# Reading an antibody interface with a DUF4783 protein

The target is a DUF4783 domain-containing protein from Cytophagales.

Target sequence: MMRTFKMKDFLLLLLTISLFTFTGHTLQAQSDVTNGAKAALKSGNSRELAKYFNSSIELIVEAENVDMDKVSNAQAELILKTFFQKYPAKDFTYGHQGSSPEGLQYSTGTYQSANGSFLVYMVVKQFGGKYLIDRIDFRNQ

Starting antibody Fv: VH: QVQLVQSGAEVKKPGASVKVSCKAFGYNFTDTNIHWVRQAPGQGLEWVGWINILFVLIRYAQKFQGRVTMTRDTSISTAYMELSRLRSDDTAVYYCARRKKRFRSTLYSWGQGTMVTVSS VL: DIQMTQSPSSVSASVGDRVTIACQASQYSRNLLNWYQQRPGKAPQLLIYATSKLQSGVPSRFSGSGSGTDFTLTINSLQPEDFATYYCQQKDSSRITFGGGTKLEIK

Predicted starting complex, target first:
């Protein structure tokens, strides 16, 4: 069945694509971090997760006694590699999500492992036009 | 019972360094963090910093940044605090303390303290 | 860093009295507040954690309360062993701050 377009449908499509592209660029950048972090957490892949980190982040990993207001991306990756090795991933699902007037995005989720279940808290901020993880917590349930 | 046993009293001259030890008993040494807190004679408690034993993650109070070094030796379950370029106002009792599990900021078990005297 | 202001700096009281010690933070922190007791010549001991929870072995005459930037320690019916110095403590970021202390003396 061939699709037919009229000029008014084409103009409506162009308007919706243009509006969606502008807002979609911002939403896609936020969505890239949200989806990329979910995929990395579901696979327990610290290197993939660290691709979304700022150059330094706030990191809490209760099971590892890590409570740092600032660690480098590289150190965070190493700490999380140890955590994921101890607690191999079974699943990760988002829970609550929200934002502040300043554009700070926060979310919660559950990291499931055969060896335990962990509450994850994540903060995403914009840095130089790029959305990056600024904080991530792994808390014992 | 958990115990933290510290090294003995020290007398130092200005400009020297001191290294205080804190040996842990009764728990797995890598299971928590060690904090260092000092108290000058007749004064209040002053936090110096902390170390995560497993990953060697460290935070110092801003006042001590550049003069303090915290280390550990897991083979003998011992944490260390070294303070360099000592001044007379570094005279204090230095305590180590273990963080209470599951409470990020709570100091549960304290060593007996180490008196460090800095005098000419 | 957060600053912790304790008041009063000292208090004289008699056995059986009720004493309240205040602790004020310079800015809001989501972290809960701890209280420590230090008897003369001894290391500090944890008294109250998470603002209001009594450490194991602490008598019920001690209570902690507060929220935001304002916290209190209350001692009901003072006993001779309660004459000590009391410190509040909070965490800001990954750093620890103590209050200046309150010395509780026998009248």

All structures and binding changes described here are computational predictions, not experimental observations.

## The heavy-chain edge at Asn140

The first variant puts serine in place of H:Arg102, a CDR-H3 residue that only grazes the target's Asn140. (H: and L: mark the antibody's heavy and light chains, each numbered sequentially; target residues have no prefix.) Computed binding is essentially unchanged. Serine forms a hydrogen bond to Asn140, apparently worth little at this edge. The starting design remains the reference, meaning the best design so far, on which each variant is built and against which it is judged.

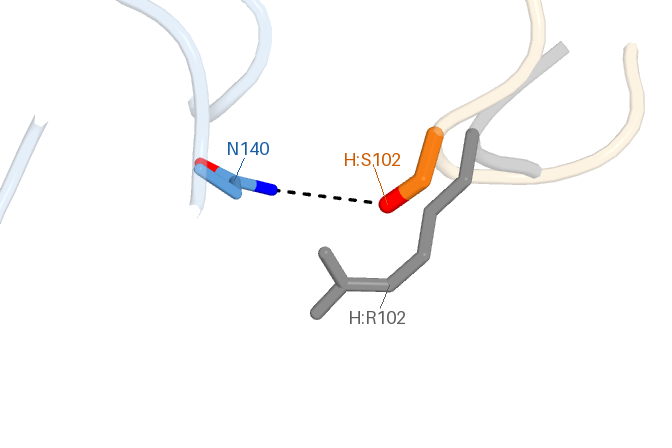
Serine in place of H:Arg102 beside Asn140, with the old side chain gray, the new one orange and target residues blue. Each close-up shows one of several predicted models, with close polar atoms joined by dashes; the text follows the consensus of the predictions, so the two can differ.

## The light-chain loops

In CDR-L3, glutamate goes in place of L:Ser93, which rests against Asp69. Predicted affinity decreases. The new carboxylate sits near that of Asp69, so repulsion is a likely cause. L:Ser94 also loses its packing against Asp69, and L:Arg30 comes near the similarly charged Arg139.

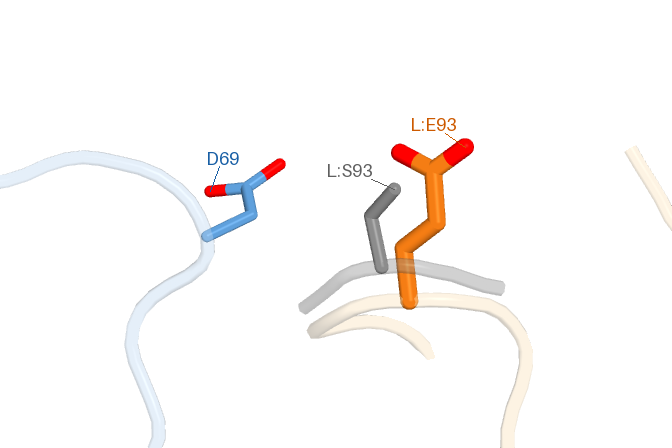
Glutamate in place of L:Ser93, shown with Asp69.

Next door, valine stands in place of L:Ser94, which both touches Asp69 and hydrogen-bonds to it. The predicted effect is negative. Valine still meets Asp69 but has no hydroxyl for the hydrogen bond, and the L:Ser93 contact disappears too. The aspartate probably prefers a polar partner here.

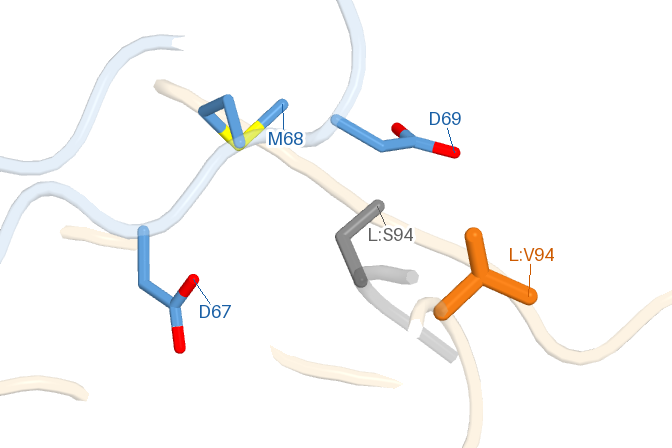
Valine in place of L:Ser94, near Asp67, Met68 and Asp69.

Over in CDR-L1, a variant has glycine in place of L:Arg30, whose positive charge lies near that of Arg135. Computed binding goes down. Glycine removes the possible repulsion and makes no lasting contact with the target. The contacts do not explain the loss, though glycine may loosen the loop.

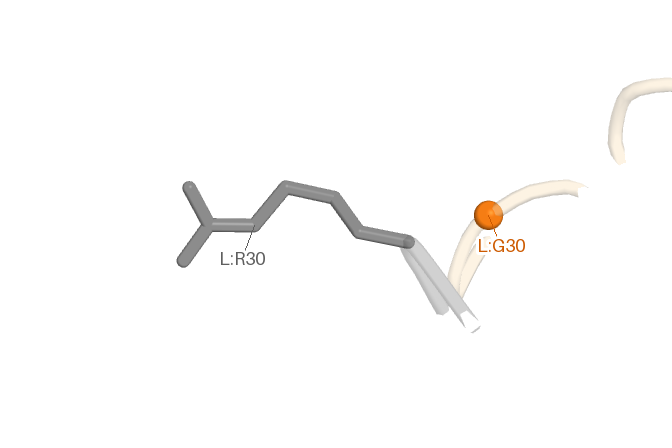
Glycine in place of L:Arg30, with the earlier binder overlaid on the new pose and no target residue close enough to draw.

The same loop takes isoleucine in place of L:Ser29, which has no consistent partner on the target. This substitution is predicted to diminish binding. The variant cannot be placed reliably on the target, so the cause remains open.

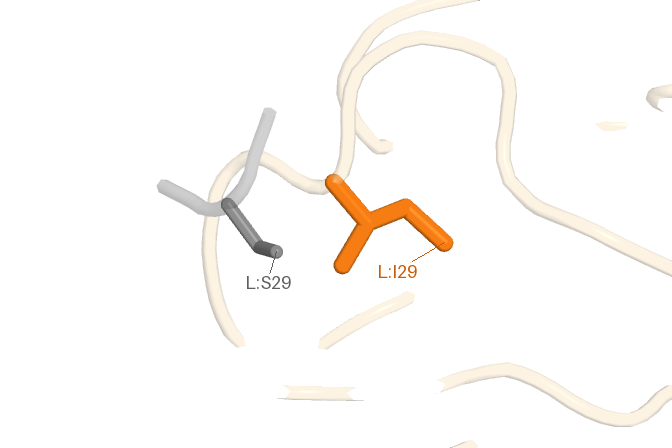
Isoleucine in place of L:Ser29, with no target residue within drawing range.

Back in CDR-L3, asparagine goes in place of L:Ser94, the hydrogen-bond partner of Asp69. Predicted affinity decreases, and the modelled complex is too uncertain to yield contacts. Taken with valine, this suggests that the position needs serine's small size or hydroxyl geometry, and that polarity alone is not enough. None of these light-chain substitutions is carried forward.

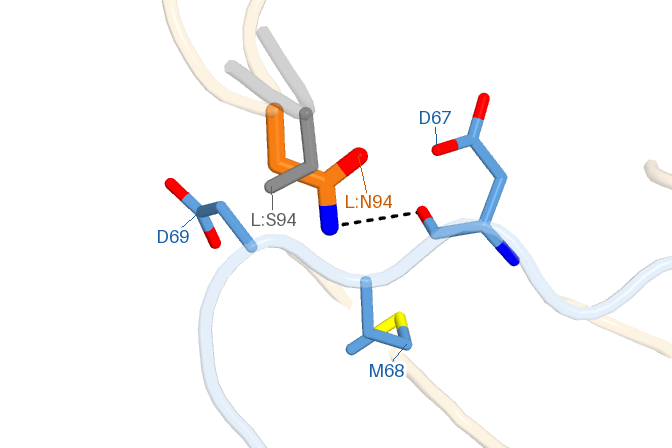
Asparagine in place of L:Ser94, alongside Asp67, Met68 and Asp69.

## The heavy chain around Asn65 and Ile79

In CDR-H2, aspartate goes in place of H:Phe55, whose ring lies against Glu64, the strand residue Val66, and the helix residues Ile79 and Thr82. Computed binding goes down sharply. No dependable pose emerges, but a short, charged side chain probably cannot cover this largely nonpolar patch, and it may also repel Glu64.

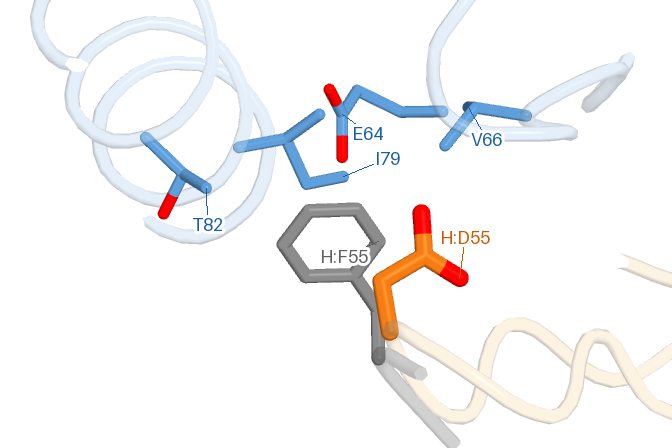
Aspartate in place of H:Phe55, overlaid on the earlier pose with Glu64, Val66, Ile79 and Thr82.

Another variant sets serine in place of H:Phe55, where the ring spans that same strand and helix. The predicted effect is strongly negative, with no trustworthy arrangement of the complex. Because serine is neutral, charge cannot be the whole story at this position. Losing the broad hydrophobic surface is the likelier common cause.

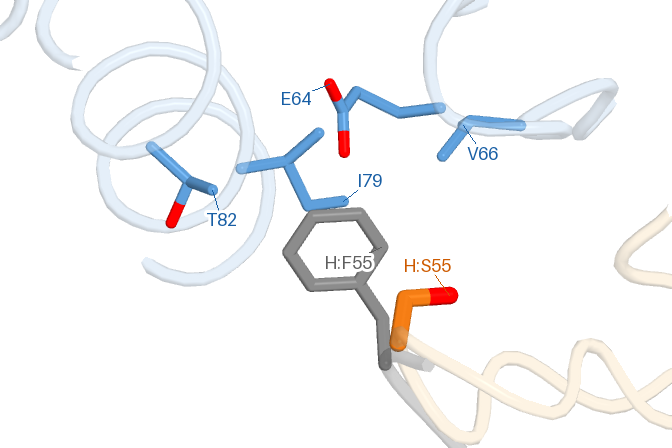
Serine in place of H:Phe55, superimposed on the earlier pose beside Glu64, Val66, Ile79 and Thr82.

CDR-H1 receives aspartate in place of H:Asn33, which hydrogen-bonds to the backbone of Asn65. The change is predicted to diminish binding. Aspartate only brushes Asn65, and H:Asn52 loses its bond to the Glu64 backbone. Although aspartate resembles asparagine in shape, it lacks the amide hydrogen-bond donor, which this small network plausibly needs.

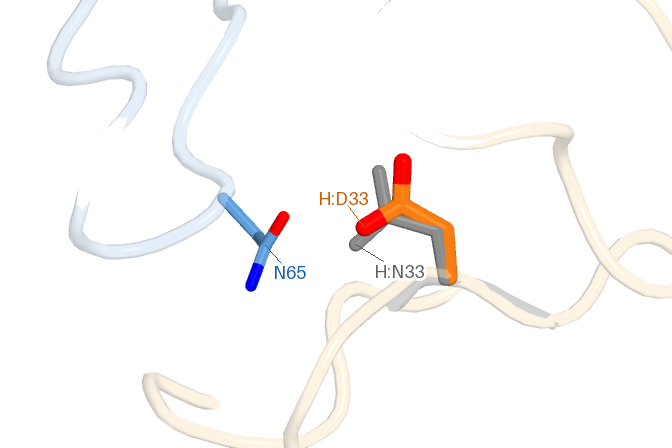
Aspartate in place of H:Asn33 near Asn65, with the earlier binder overlaid on the new pose.

Arginine is then tried in place of H:Phe55, the ring covering Val66 and Ile79. Predicted affinity decreases steeply, and the variant's position on the target is unresolved. Arginine is large, but its bulk seems a poor substitute for an uncharged aromatic face. The starting design is still the reference.

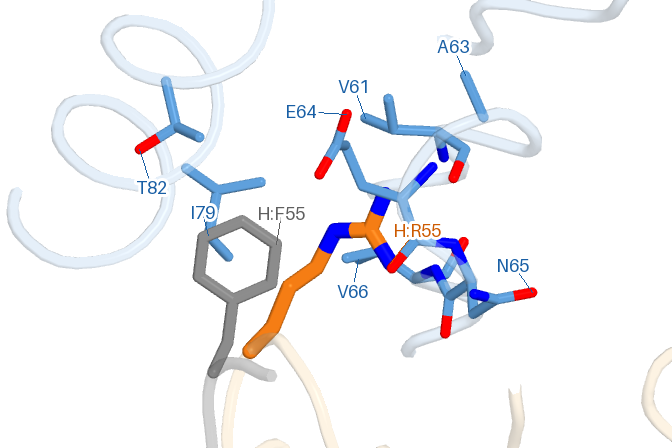
Arginine in place of H:Phe55, laid onto the earlier pose among target residues including Glu64, Val66, Ile79 and Thr82.

## CDR-H3 and the target's strands

The next variant has leucine in place of H:Arg104. This arginine contacts Ile60 and Asp67 and forms a salt bridge with the latter, while lying near Arg135 and Arg139. The substitution is predicted to boost binding, and the variant becomes the reference.

Leucine settles against Glu62 and Asp67. The light chain adjusts as well: L:Arg95 gains a salt bridge to Asp69, while L:Ser93 loses its packing and L:Ser94 its hydrogen bond there. Relief from the neighboring positive charges, perhaps helped by the new salt bridge, appears to outweigh what is lost. A salt bridge has to be judged together with the other charges around it.

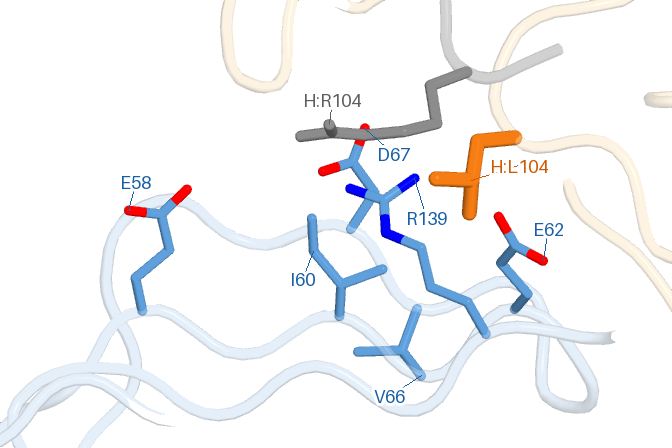
Leucine in place of H:Arg104, with target residues including Ile60, Glu62, Asp67 and Arg139.

With H:Leu104 carried forward, tyrosine goes in place of H:Arg99, which leans on Asn65 in this reference. Predicted affinity holds about level, so arginine stays. Tyrosine preserves the contact and adds a hydrogen bond to Asn65, suggesting that either long side chain with a polar tip can serve.

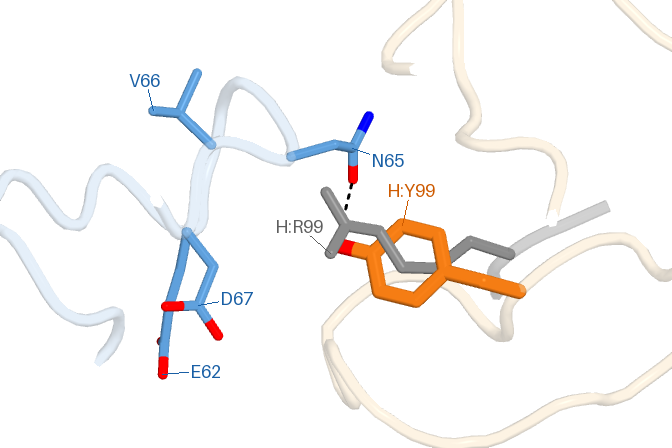
Tyrosine in place of H:Arg99, near Glu62, Asn65, Val66 and Asp67.

## CDR-H2 between strand and helix

Lysine now goes in place of H:Phe55, the aromatic contact for Glu64, Val66, Ile79 and Thr82. Computed binding goes down by a wide margin, and no reliable complex is obtained. Any attraction to Glu64 seems unable to repay the loss of the ring's hydrophobic packing, in keeping with aspartate, serine and arginine.

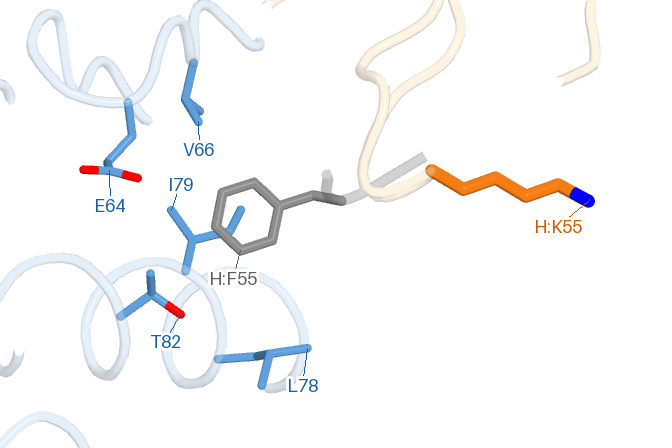
Lysine in place of H:Phe55, overlaid on the earlier pose with Glu64, Val66, Leu78, Ile79 and Thr82.

A nearby substitution puts glutamate in place of H:Asn52, which hydrogen-bonds to the backbone of Glu64 and Asn65. It is predicted to diminish binding greatly. The new contacts cannot be read with confidence. Glutamate is longer, lacks the amide donor and would bring negative charge toward Glu64, any of which could disrupt the fit.

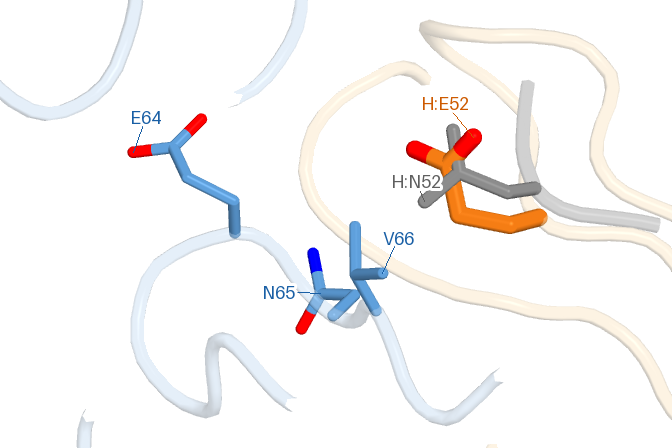
Glutamate in place of H:Asn52, beside Glu64, Asn65 and Val66.

Further along the loop comes tyrosine in place of H:Leu57, which nestles among Val66, Met68, Gln75 and Ile79. The predicted effect is large and negative, and the pose is uncertain. A space that suits leucine may be too tight for a rigid ring, or too nonpolar for its hydroxyl. The reference still carries only the H:Leu104 substitution.

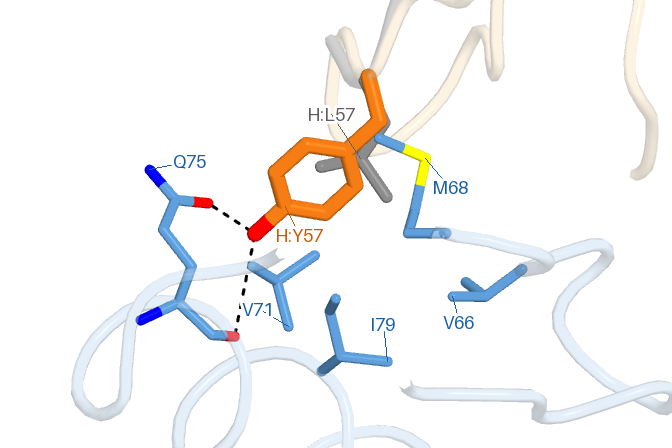
Tyrosine in place of H:Leu57, amid Val66, Met68, Val71, Gln75 and Ile79.

Another variant sets lysine in place of H:Leu54, which makes only glancing contact with Glu64 and Thr82. Predicted affinity increases, and the substitution is kept. Lysine forms a salt bridge with Glu64, apparently worth more than any repulsion from nearby Lys86. The contrast with lysine at H:55 probably reflects what is given up: here the old side chain was doing little packing.

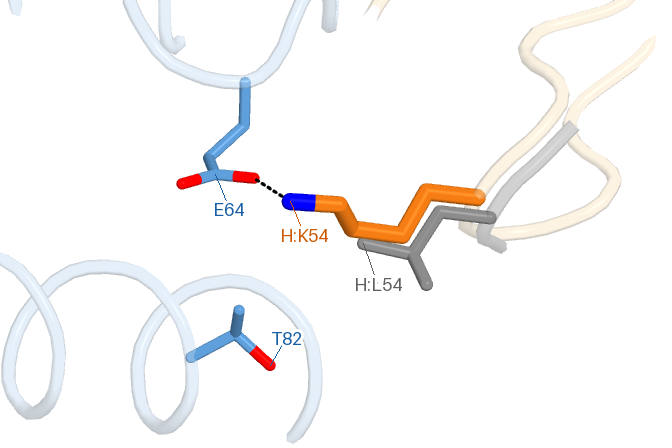
Lysine in place of H:Leu54, shown with Glu64 and Thr82.

## The interface as a whole

The best design overall combines leucine in place of H:Arg104 with lysine in place of H:Leu54. Its computed binding is far above that of the starting design, although confidence in the modelled interface is only moderate.

Final antibody Fv: VH: QVQLVQSGAEVKKPGASVKVSCKAFGYNFTDTNIHWVRQAPGQGLEWVGWINIKFVLIRYAQKFQGRVTMTRDTSISTAYMELSRLRSDDTAVYYCARRKKRFLSTLYSWGQGTMVTVSS VL: DIQMTQSPSSVSASVGDRVTIACQASQYSRNLLNWYQQRPGKAPQLLIYATSKLQSGVPSRFSGSGSGTDFTLTINSLQPEDFATYYCQQKDSSRITFGGGTKLEIK

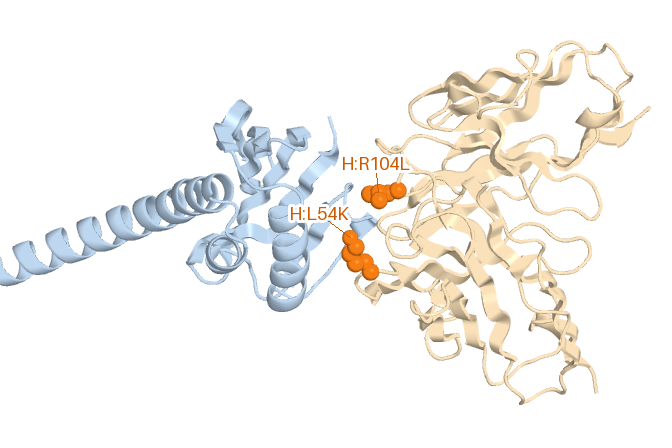
The whole final complex, with the target pale blue, the binder pale orange and the substituted side chains H:Lys54 and H:Leu104 as orange spheres.

The predictions favor a binder that follows the target from Glu64 to Asp69 and covers the hydrophobic patch formed by Val66, Met68 and Ile79. That cover comes from aromatic H:Phe55 and aliphatic H:Leu57, alongside H:Trp50, which no variant tests. Beside them, the neutral amides of H:Asn33 and H:Asn52 are preferred for bonding to the target's backbone.

Around this center, the predictions favor charge matched to its surroundings: lysine at H:54 to reach Glu64, but uncharged leucine at H:104, where arginine approaches Arg135 and Arg139. Small serines at L:93 and L:94 suit Asp69, and both hydrogen-bond to it in the final model. That model also pairs H:Arg59 and L:Arg95 with Asp69, and L:Lys91 with Asp67, though these residues are not varied. H:99 tolerates tyrosine and H:102 tolerates serine.

The predictions argue against small polar or charged residues at H:55, tyrosine at H:57, and acids at H:33, H:52 or L:93. They also disfavor valine or asparagine at L:94 and, for reasons the contacts leave unclear, isoleucine at L:29 and glycine at L:30.